The target is an SRPBCC family protein from Planctomycetota.

Target sequence: MVEREADGIWITLKEVIFAAPSEVAAAVATASGLCRWLAVIAEYPTEEGETLSISWDREWTHSTDVRVLAYECDRMNDGHARVKWEWFPTPLHEHSTPVELTVSPLPDKGGDTGGARVIVRHGPFLAIDGDLDAILPVADSAESWRWYLCNLRSVLEAKHDMRAIRPL

Starting antibody Fv, with heavy (HC) and light (LC) chains each numbered sequentially: VH: QVQLVQSGAEVKKPGASVKVSCKASGYTFTYYLMHWVRQAPGQGLEWVGWIRPKNGFPFYAQKFRGRVTMTRDTSISTAYMELSRLRSDDTAVYYCARGLTPESHNFFAYWGRGTLVTVSS VL: QAVLTQPPSVSGAPGQRVTISCTGSSSNGERLVGVHWYQQLPGTAPKLLIYGSSDRASGVPDRFSGSKSGTSASLAITGLQAEDEADYYCQSRFRRSKARVFGGGTQLTVL

A model of the two together, with the target as the first chain:
Amino acid sequence: MVEREADGIWITLKEVIFAAPSEVAAAVATASGLCRWLAVIAEYPTEEGETLSISWDREWTHSTDVRVLAYECDRMNDGHARVKWEWFPTPLHEHSTPVELTVSPLPDKGGDTGGARVIVRHGPFLAIDGDLDAILPVADSAESWRWYLCNLRSVLEAKHDMRAIRPL
Amino acid sequence: QVQLVQSGAEVKKPGASVKVSCKASGYTFTYYLMHWVRQAPGQGLEWVGWIRPKNGFPFYAQKFRGRVTMTRDTSISTAYMELSRLRSDDTAVYYCARGLTPESHNFFAYWGRGTLVTVSS
Amino acid sequence: QAVLTQPPSVSGAPGQRVTISCTGSSSNGERLVGVHWYQQLPGTAPKLLIYGSSDRASGVPDRFSGSKSGTSASLAITGLQAEDEADYYCQSRFRRSKARVFGGGTQLTVL
Repeated sequence: MVEREADGIWITLKEVIFAAPSEVAAAVATASGLCRWLAVIAEYPTEEGETLSISWDREWTHSTDVRVLAYECDRMNDGHARVKWEWFPTPLHEHSTPVELTVSPLPDKGGDTGGARVIVRHGPFLAIDGDLDAILPVADSAESWRWYLCNLRSVLEAKHDMRAIRPL
Repeated sequence: QVQLVQSGAEVKKPGASVKVSCKASGYTFTYYLMHWVRQAPGQGLEWVGWIRPKNGFPFYAQKFRGRVTMTRDTSISTAYMELSRLRSDDTAVYYCARGLTPESHNFFAYWGRGTLVTVSS
Repeated sequence: QAVLTQPPSVSGAPGQRVTISCTGSSSNGERLVGVHWYQQLPGTAPKLLIYGSSDRASGVPDRFSGSKSGTSASLAITGLQAEDEADYYCQSRFRRSKARVFGGGTQLTVL
């Protein structure tokens, strides 16, 4: 969903994943987890203020380096995570638009056997006044996060990575 | 057309400081890291660090930490590198350099012509 | 001191093929990622030739090519020309510390 809030435009995406909550939490909170669905290669510090590095290819010709703004993940495997990244959705953006991912177990079972909810919050996007160029970063970001959340679900539920090369 | 125009040659004594400038044009200055690379006479290339112009956050090679300061002025699209407590082995050409795209910043697609800094007693 | 090792010099006759190697060392325990190549003509700034091991920068002729095998990368120049006489550098990045590092350079002489 893309919605106007008091401080700007926000993207909120929700996904329910039928996989162990601890596995879902690790998928957003660890380097190896990110590599399953988002990154090709990642270096993921667990401390705030340190730099998360995501390579989008094996040769590091395209990479994203952003500060970790929040990191909460219990390594005792409780299925909760909250991570927040300083993000810039396009080269044209003058201000960061942070991305926050939260994971929580579904309430119906407890423990590590039911499923988890993943919530992506991306924003605020500040310069929206009917200018088409101001709308494109919001639309592109929402489409990209929706696609990657679908890939996360595909990987965790069906062992299928949607990023495989496809013929024209 | 991407251009990186650097300040002129400097002659300094040991113990002094030098500040080299790099004015960017032909692109949006705040979208790309600005790197600094030096080359001593007759020697190879050595990476000094980068600055993110959008927020002024720098990242320095370990060898230069404590002696280098990278800054920028976004109103004039200019990056600066200041090196303090100069030694004779700091004599080098200092280049500013930019990556290919905002995400392709691990290698250097565009280079300034360099600024010679000579440190001699 | 260099983590990336290049031969100090190579030579070839016009029209020949030359290869310049770049071998990474992990003696500090940290892996290097990506290999990129630069040409530096005398008295000029470096010019990007190859990035991501094998992708040519804009305007670079296809007689320049890059490859990688294991911990070694190579720059190949075919149809060697007099204007190819220059210094050539490989460059990489430390994976964790994110520092960029250059090889020691290779002086190419065209005979």

All structures and binding outcomes here were predicted by computation, and none was measured.

The first variant swapped HC Arg52 to Lys in CDR-H2. The starting design, the initial baseline, could not be placed reliably on the target, so its contacts were unknown. With this swap, the binder was predicted to hold the target less firmly. Its placement remained uncertain, but the result suggested that positive charge alone could not stand in for arginine.

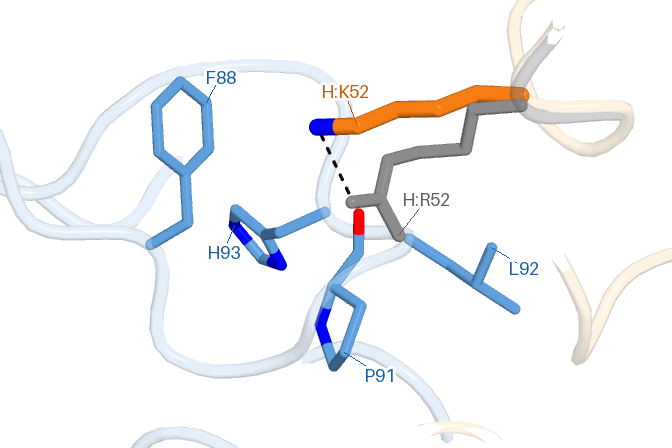
HC Arg52 to Lys, with the old binder overlaid on the new pose, the old side chain gray, the new one orange, and target Phe88, Pro91, Leu92 and His93 blue. Each close-up shows one of several predicted models, with close polar atoms joined by dashes; the text counts only contacts that most of the models share.

The next variant combined LC Val33 to Ile in CDR-L1 with LC Ser53 to Leu in CDR-L2, again with no known contacts. Once these were introduced, the design became a weaker binder in the prediction. Both added hydrophobic bulk, but no dependable structure showed whether that was the trouble.

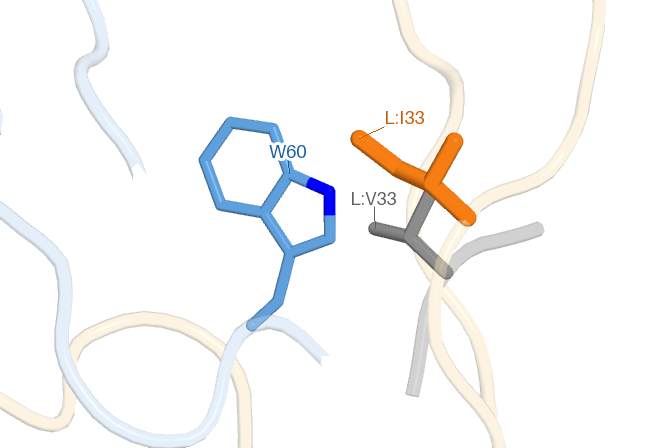
LC Val33 to Ile beside target Trp60.

HC Tyr31 to Ile in CDR-H1 was paired with HC Ser104 to Leu in CDR-H3, replacing hydroxyl-bearing residues whose partners were unknown. The pair made predicted binding weaker. The complex stayed unresolved, and neither swap could be singled out.

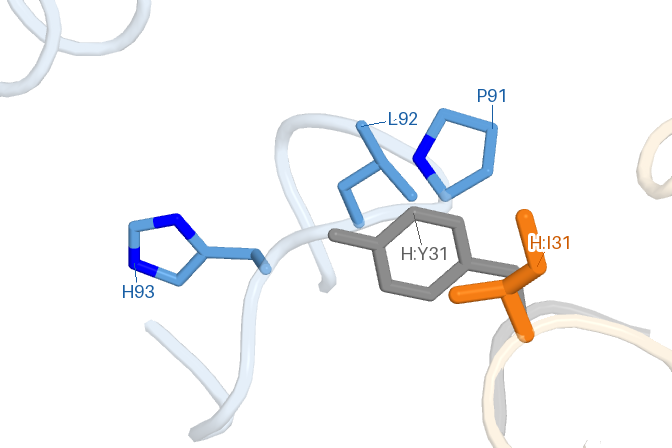
HC Tyr31 to Ile near target Pro91, Leu92 and His93.

HC Asn55 to Ser shortened a polar CDR-H2 residue, also without known partners. In the modelled complex, this was an affinity-enhancing change, and it became the baseline. The binder now settled into a definite position, with HC Ser55 just grazing target Phe88. So faint a contact hardly explained the gain, though the smaller side chain may have let the loop sit more comfortably.

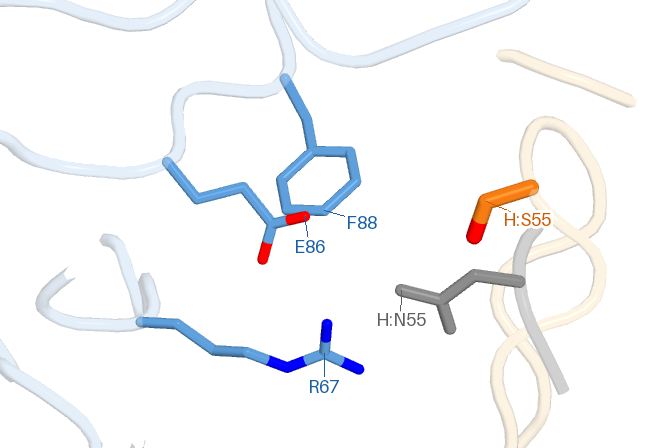
HC Asn55 to Ser with target Arg67, Glu86 and Phe88.

HC Arg52 to Met changed a residue that, in this baseline, lay against target Phe88. Following the swap, predicted binding was greatly reduced, and the binder no longer had a reliable placement. Methionine is long and flexible but lacks the flat guanidinium group, which can stack on aromatic rings and donate hydrogen bonds. Lysine lacks it too, so that group probably mattered.

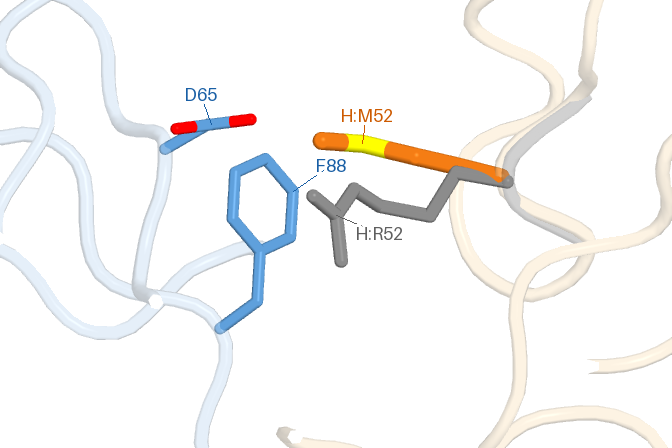
HC Arg52 to Met, overlaid on the baseline pose, with target Asp65 and Phe88.

HC Tyr31 to Phe came with LC Gly52 to Phe in CDR-L2. The tyrosine had rested on target Pro91, and the glycine had brushed target Glu59 and Thr61. With both swaps, the binder was expected to hold the target far less firmly. No trustworthy complex emerged. A ring in place of glycine could have crowded the target loop, although the lost HC hydroxyl might also have contributed.

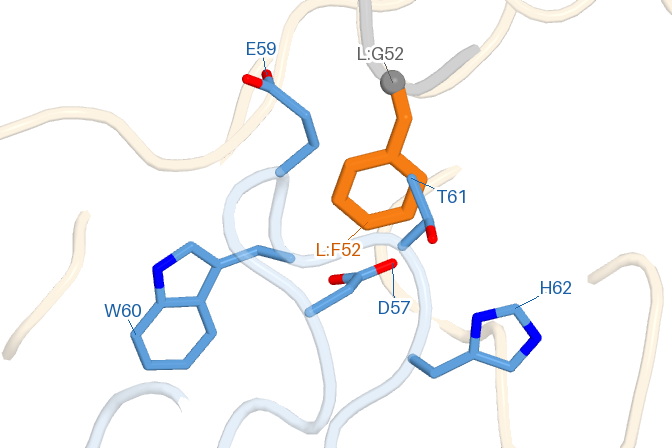
LC Gly52 to Phe, overlaid on the baseline pose, with target Glu59, Trp60 and Thr61.

LC Gly52 to Tyr altered only that glycine beside target Glu59 and Thr61. Once it was introduced, the design became a much weaker predicted binder, with no settled position. An aromatic ring here was thus enough to do harm, likely because there was little room or the loop needed glycine's backbone freedom.

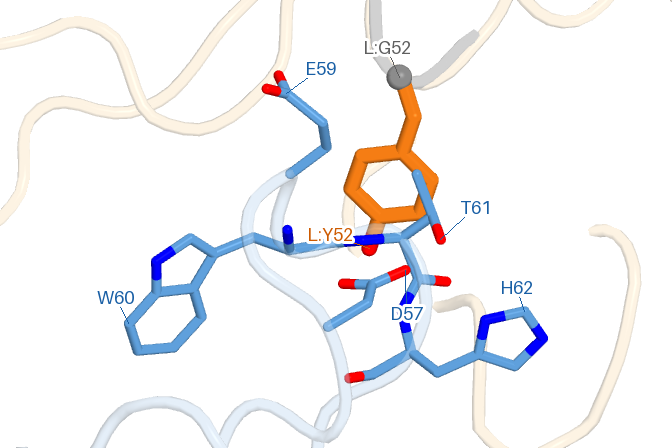
LC Gly52 to Tyr, overlaid on the baseline pose, with target Glu59, Trp60 and Thr61.

LC Val33 to Ile was next joined by LC Arg93 to Tyr in CDR-L3. Both old residues had touched target Trp60, and the arginine had also hydrogen-bonded to target Ser53 and formed a salt bridge with target Asp65. The swaps made computed binding far weaker, leaving the new contacts uncertain. LC Ile33 had now appeared in two losing pairs, hinting at a tight fit by target Trp60, but it was not tested alone.

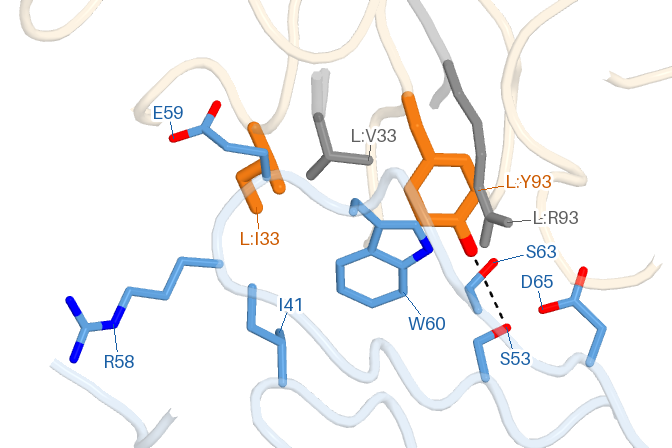
LC Arg93 to Tyr and LC Val33 to Ile with target Ser53, Trp60 and Asp65.

LC Arg95 to Trp and LC Lys98 to Asn both lay in CDR-L3. The arginine had leaned on target Trp60 and Glu43, forming a salt bridge with the latter, while the lysine had touched target Thr51 and hydrogen-bonded to target Ser53. For the modelled complex, this was a strongly affinity-reducing change. The binder could not be positioned with confidence. Tryptophan may have been too bulky, or asparagine too short to reach the target strand.

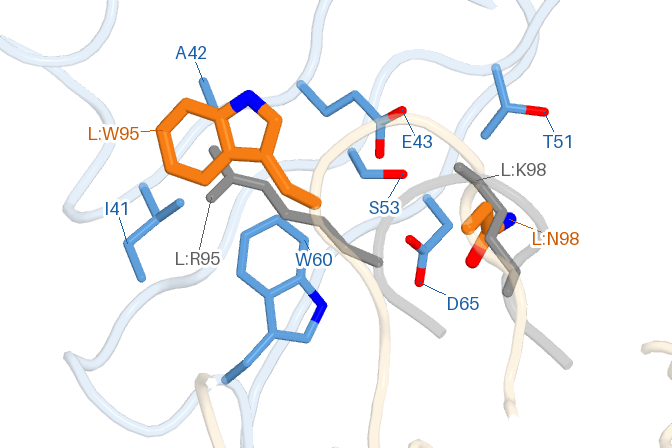
LC Arg95 to Trp and LC Lys98 to Asn with target Glu43, Thr51, Ser53 and Trp60.

LC Ser53 to Ala removed a CDR-L2 hydroxyl that had hydrogen-bonded to target Glu59. Following this swap, predicted binding was reduced. Alanine could not make that bond, but without a dependable structure it was unclear whether the bond itself or an effect on the loop's shape was responsible.

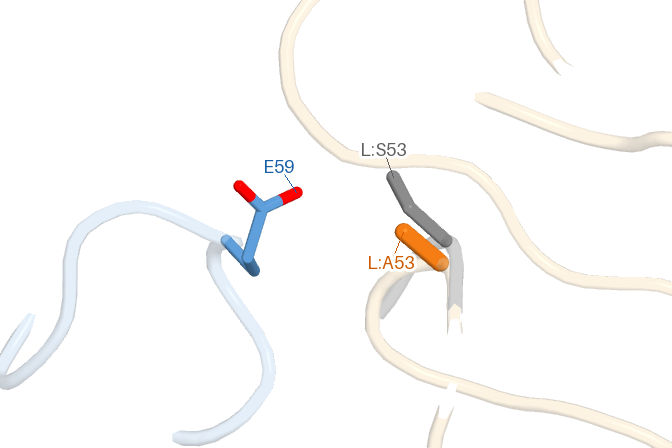
LC Ser53 to Ala beside target Glu59.

HC Tyr31 to Val and HC Arg52 to Tyr replaced the residues resting on target Pro91 and Phe88, respectively. With these swaps, the binder was predicted to grip the target much less firmly, and its placement became uncertain. This fitted a need for arginine at HC position 52, though the loss of the ring at HC position 31 could have shared the blame.

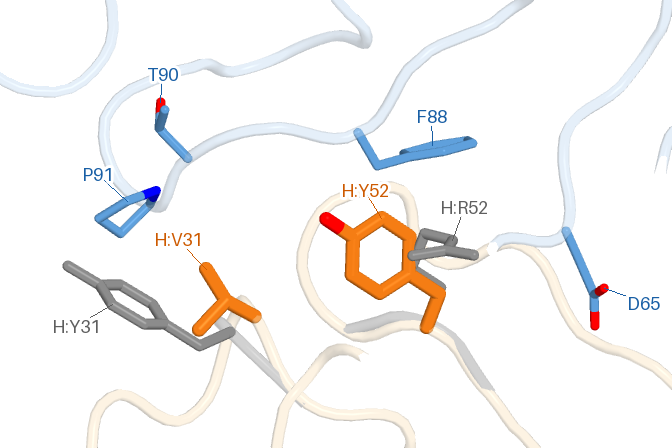
HC Arg52 to Tyr and HC Tyr31 to Val, overlaid on the baseline pose, with target Asp65, Phe88, Thr90 and Pro91.

HC Glu103 to Gly in CDR-H3 was combined with LC Arg93 to Tyr. The glutamate had bonded backbone to backbone with target Ser63, and the arginine had engaged target Ser53, Trp60 and Asp65. Once both were introduced, the design was predicted to be neither appreciably tighter nor weaker, so the baseline stayed.

HC Gly103 kept the backbone bond, which needs no side chain. LC Tyr93 still lay on target Trp60 but gave up the hydrogen bond and salt bridge. Elsewhere, HC Tyr31 and LC Arg31 gained bonds to the target backbone at Glu94 and Arg58, respectively, while LC Ser53 lost its bond to target Glu59. Gains and losses may have cancelled.

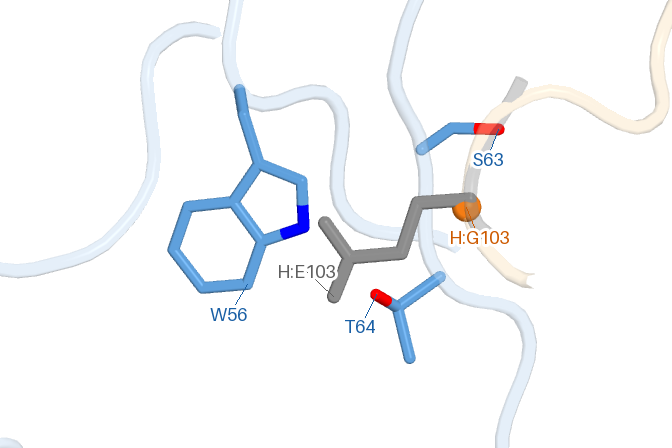
HC Glu103 to Gly with target Trp56, Ser63 and Thr64.

HC His105 to Ile replaced a CDR-H3 residue that had hydrogen-bonded to the backbone of target Ser63. The swap made predicted binding stronger and was carried forward. Isoleucine lay along the target strand at Ser63, Thr64 and Asp65, while HC Lys54 gained contact with target Ser96 and HC Ser55 bonded to target Glu86. Even polar residues offer carbon surfaces, and covering these apparently outweighed the lost hydrogen bond.

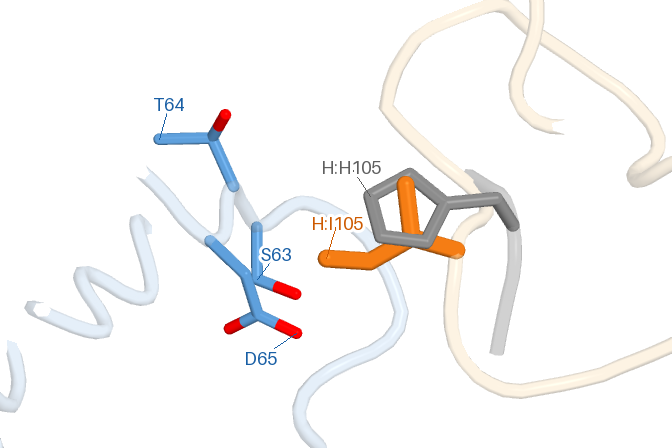
HC His105 to Ile with target Ser63, Thr64 and Asp65.

LC Gly34 to Ala in CDR-L1 accompanied LC Arg95 to Val. The glycine had only skimmed target Glu59, whereas the arginine had lain against target Glu43 in a salt bridge. In the computed complex, the pair was an affinity-enhancing change, and it became the baseline.

LC Ala34 nestled against target Glu59 with hydrogen bonding that included a backbone-to-backbone link, and LC Val95 touched target Glu43 and Trp60. HC Phe59 reached target Thr51, and LC Arg31 bonded to the backbone of target Arg58, although this brought like charges close. HC Phe107 left target Thr61, and LC Ser53 lost its bond to target Glu59, which was evidently dispensable here. Compact side chains probably fitted the target loop more closely, but the credit could not be divided between the swaps.

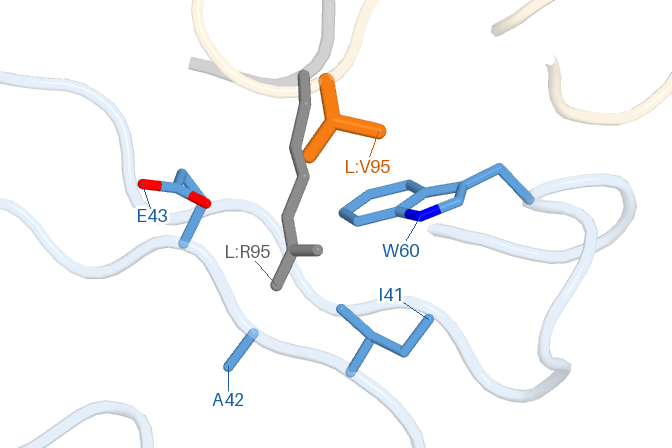
LC Arg95 to Val with target Ile41, Ala42, Glu43 and Trp60.

HC Lys54 to His in CDR-H2 was paired with LC Arg96 to Tyr in CDR-L3. The lysine had bonded to the target backbone at Thr90 and His93 and stretched across target Glu94, His95 and Ser96, while the arginine had scarcely reached target Glu43. Following these swaps, predicted binding was enhanced, and both entered the baseline.

HC His54 bonded to the backbone of target Trp87 and sat against target Pro89, His95 and Ser96, and LC Tyr96 rested on target Glu43. HC Ser55 also packed closer to target Glu86, and HC Glu103 gained a hydrogen bond to target Trp56. Either ring, or both, may have suited its site better than a long, flexible, charged chain.

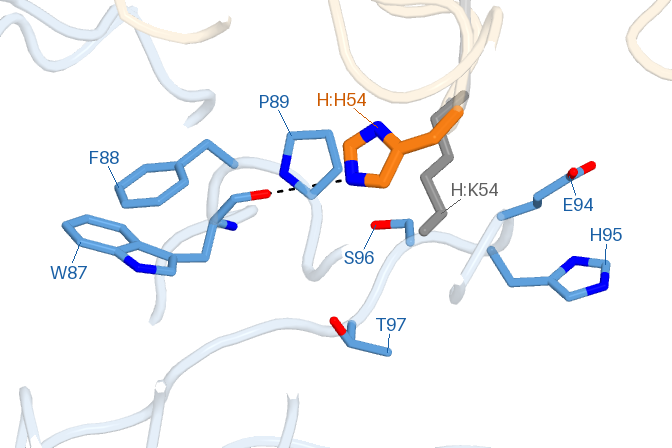
HC Lys54 to His with target Trp87, Pro89, His95 and Ser96.

LC Leu32 to Ile changed a CDR-L1 residue in glancing contact with target Glu59. With this swap, the binder was predicted to hold the target about as firmly, and the baseline was kept. Isoleucine made the same faint contact, and HC His54 lost its packing against target His95. The swapped side chain was probably too peripheral for its branching to matter.

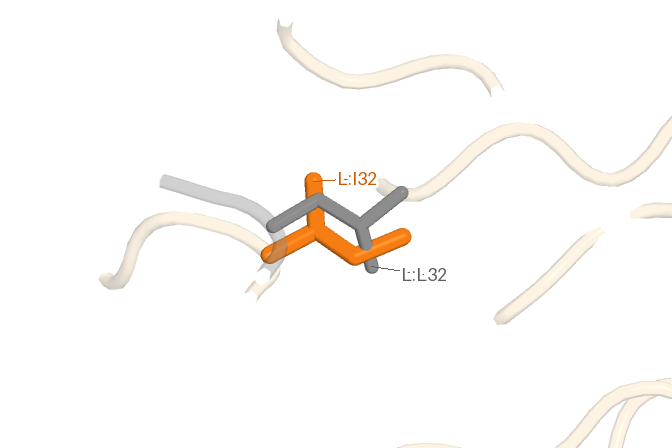
LC Leu32 to Ile, with no target residue near enough to be drawn.

HC Ile105 to Thr and HC Asn106 to Gly altered neighbours in CDR-H3. The isoleucine had covered target Ser63, Thr64 and Asp65, and the asparagine had bonded to target Ser63 and the backbone of target Trp60. Together the swaps made predicted binding far weaker and were not kept. HC Thr105 hydrogen-bonded to target Ser63 and Asp65, but HC Gly106 made no lasting contact, and HC Glu103 lost its bond to target Trp56. The new bonds apparently could not repay the lost packing and asparagine contacts, and glycine may also have loosened the loop.

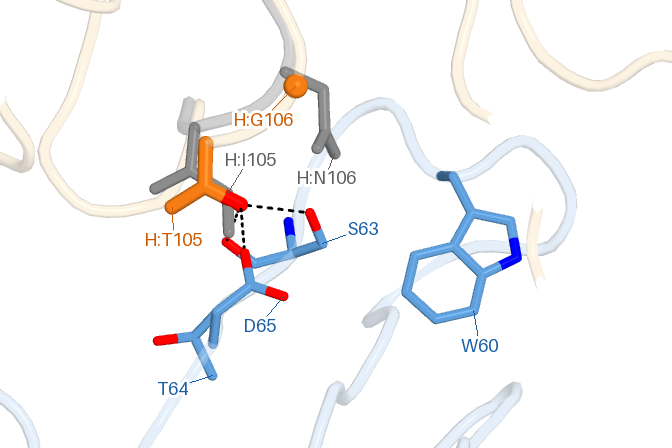
HC Ile105 to Thr and HC Asn106 to Gly with target Trp60, Ser63, Thr64 and Asp65.

The best design overall carried HC Lys54 to His, Asn55 to Ser and His105 to Ile, together with LC Gly34 to Ala, Arg95 to Val and Arg96 to Tyr. It was predicted to bind far better than the start, through a confidently modelled interface.

Final sequence: VH: QVQLVQSGAEVKKPGASVKVSCKASGYTFTYYLMHWVRQAPGQGLEWVGWIRPHSGFPFYAQKFRGRVTMTRDTSISTAYMELSRLRSDDTAVYYCARGLTPESINFFAYWGRGTLVTVSS VL: QAVLTQPPSVSGAPGQRVTISCTGSSSNGERLVAVHWYQQLPGTAPKLLIYGSSDRASGVPDRFSGSKSGTSASLAITGLQAEDEADYYCQSRFVYSKARVFGGGTQLTVL

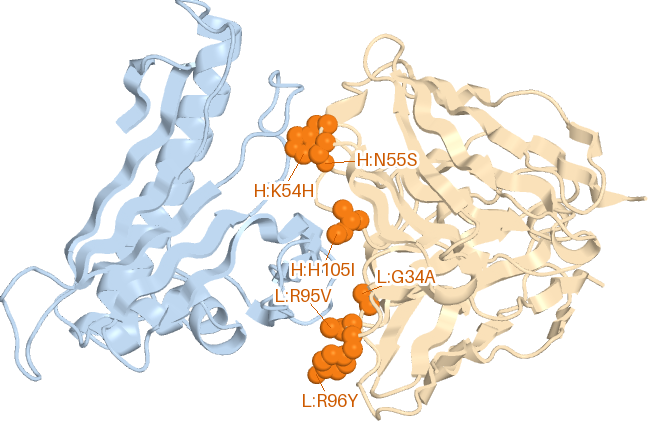
The whole final complex, with the target pale blue, the binder pale orange and side chains that differ from the start as orange spheres.

The predictions favored a binder that covered the target strand from Ser63 to Asp65 with a branched hydrophobic residue at HC 105, flanked by hydrogen bonds from HC Asn106 and the backbone of HC 103. Target Asp65 also drew packing from HC Trp50, salt bridges from LC Arg93 and Arg100, and a bond to its backbone from HC Arg52. Along target Glu86 to Ser96, they favored a small polar serine at HC 55, with HC His54 and Tyr31 against the loop's prolines.

Around target Glu59 and Trp60, the favored design used compact residues, namely LC Val33, Ala34, Gly52 and Val95, while LC Arg31 and framework Lys68 met the glutamate's charge. LC Tyr96 covered target Glu43, and LC Lys98 reached target Thr51 and Ser53. Several of these preferences rested on paired swaps or on contacts alone.

The predictions argued against replacing HC Arg52, placing an aromatic ring at LC 52, making LC Ser53 nonpolar, or giving up HC Ile105 and Asn106 together. On the whole, they appeared to favor close fit over keeping every salt bridge or hydrogen bond.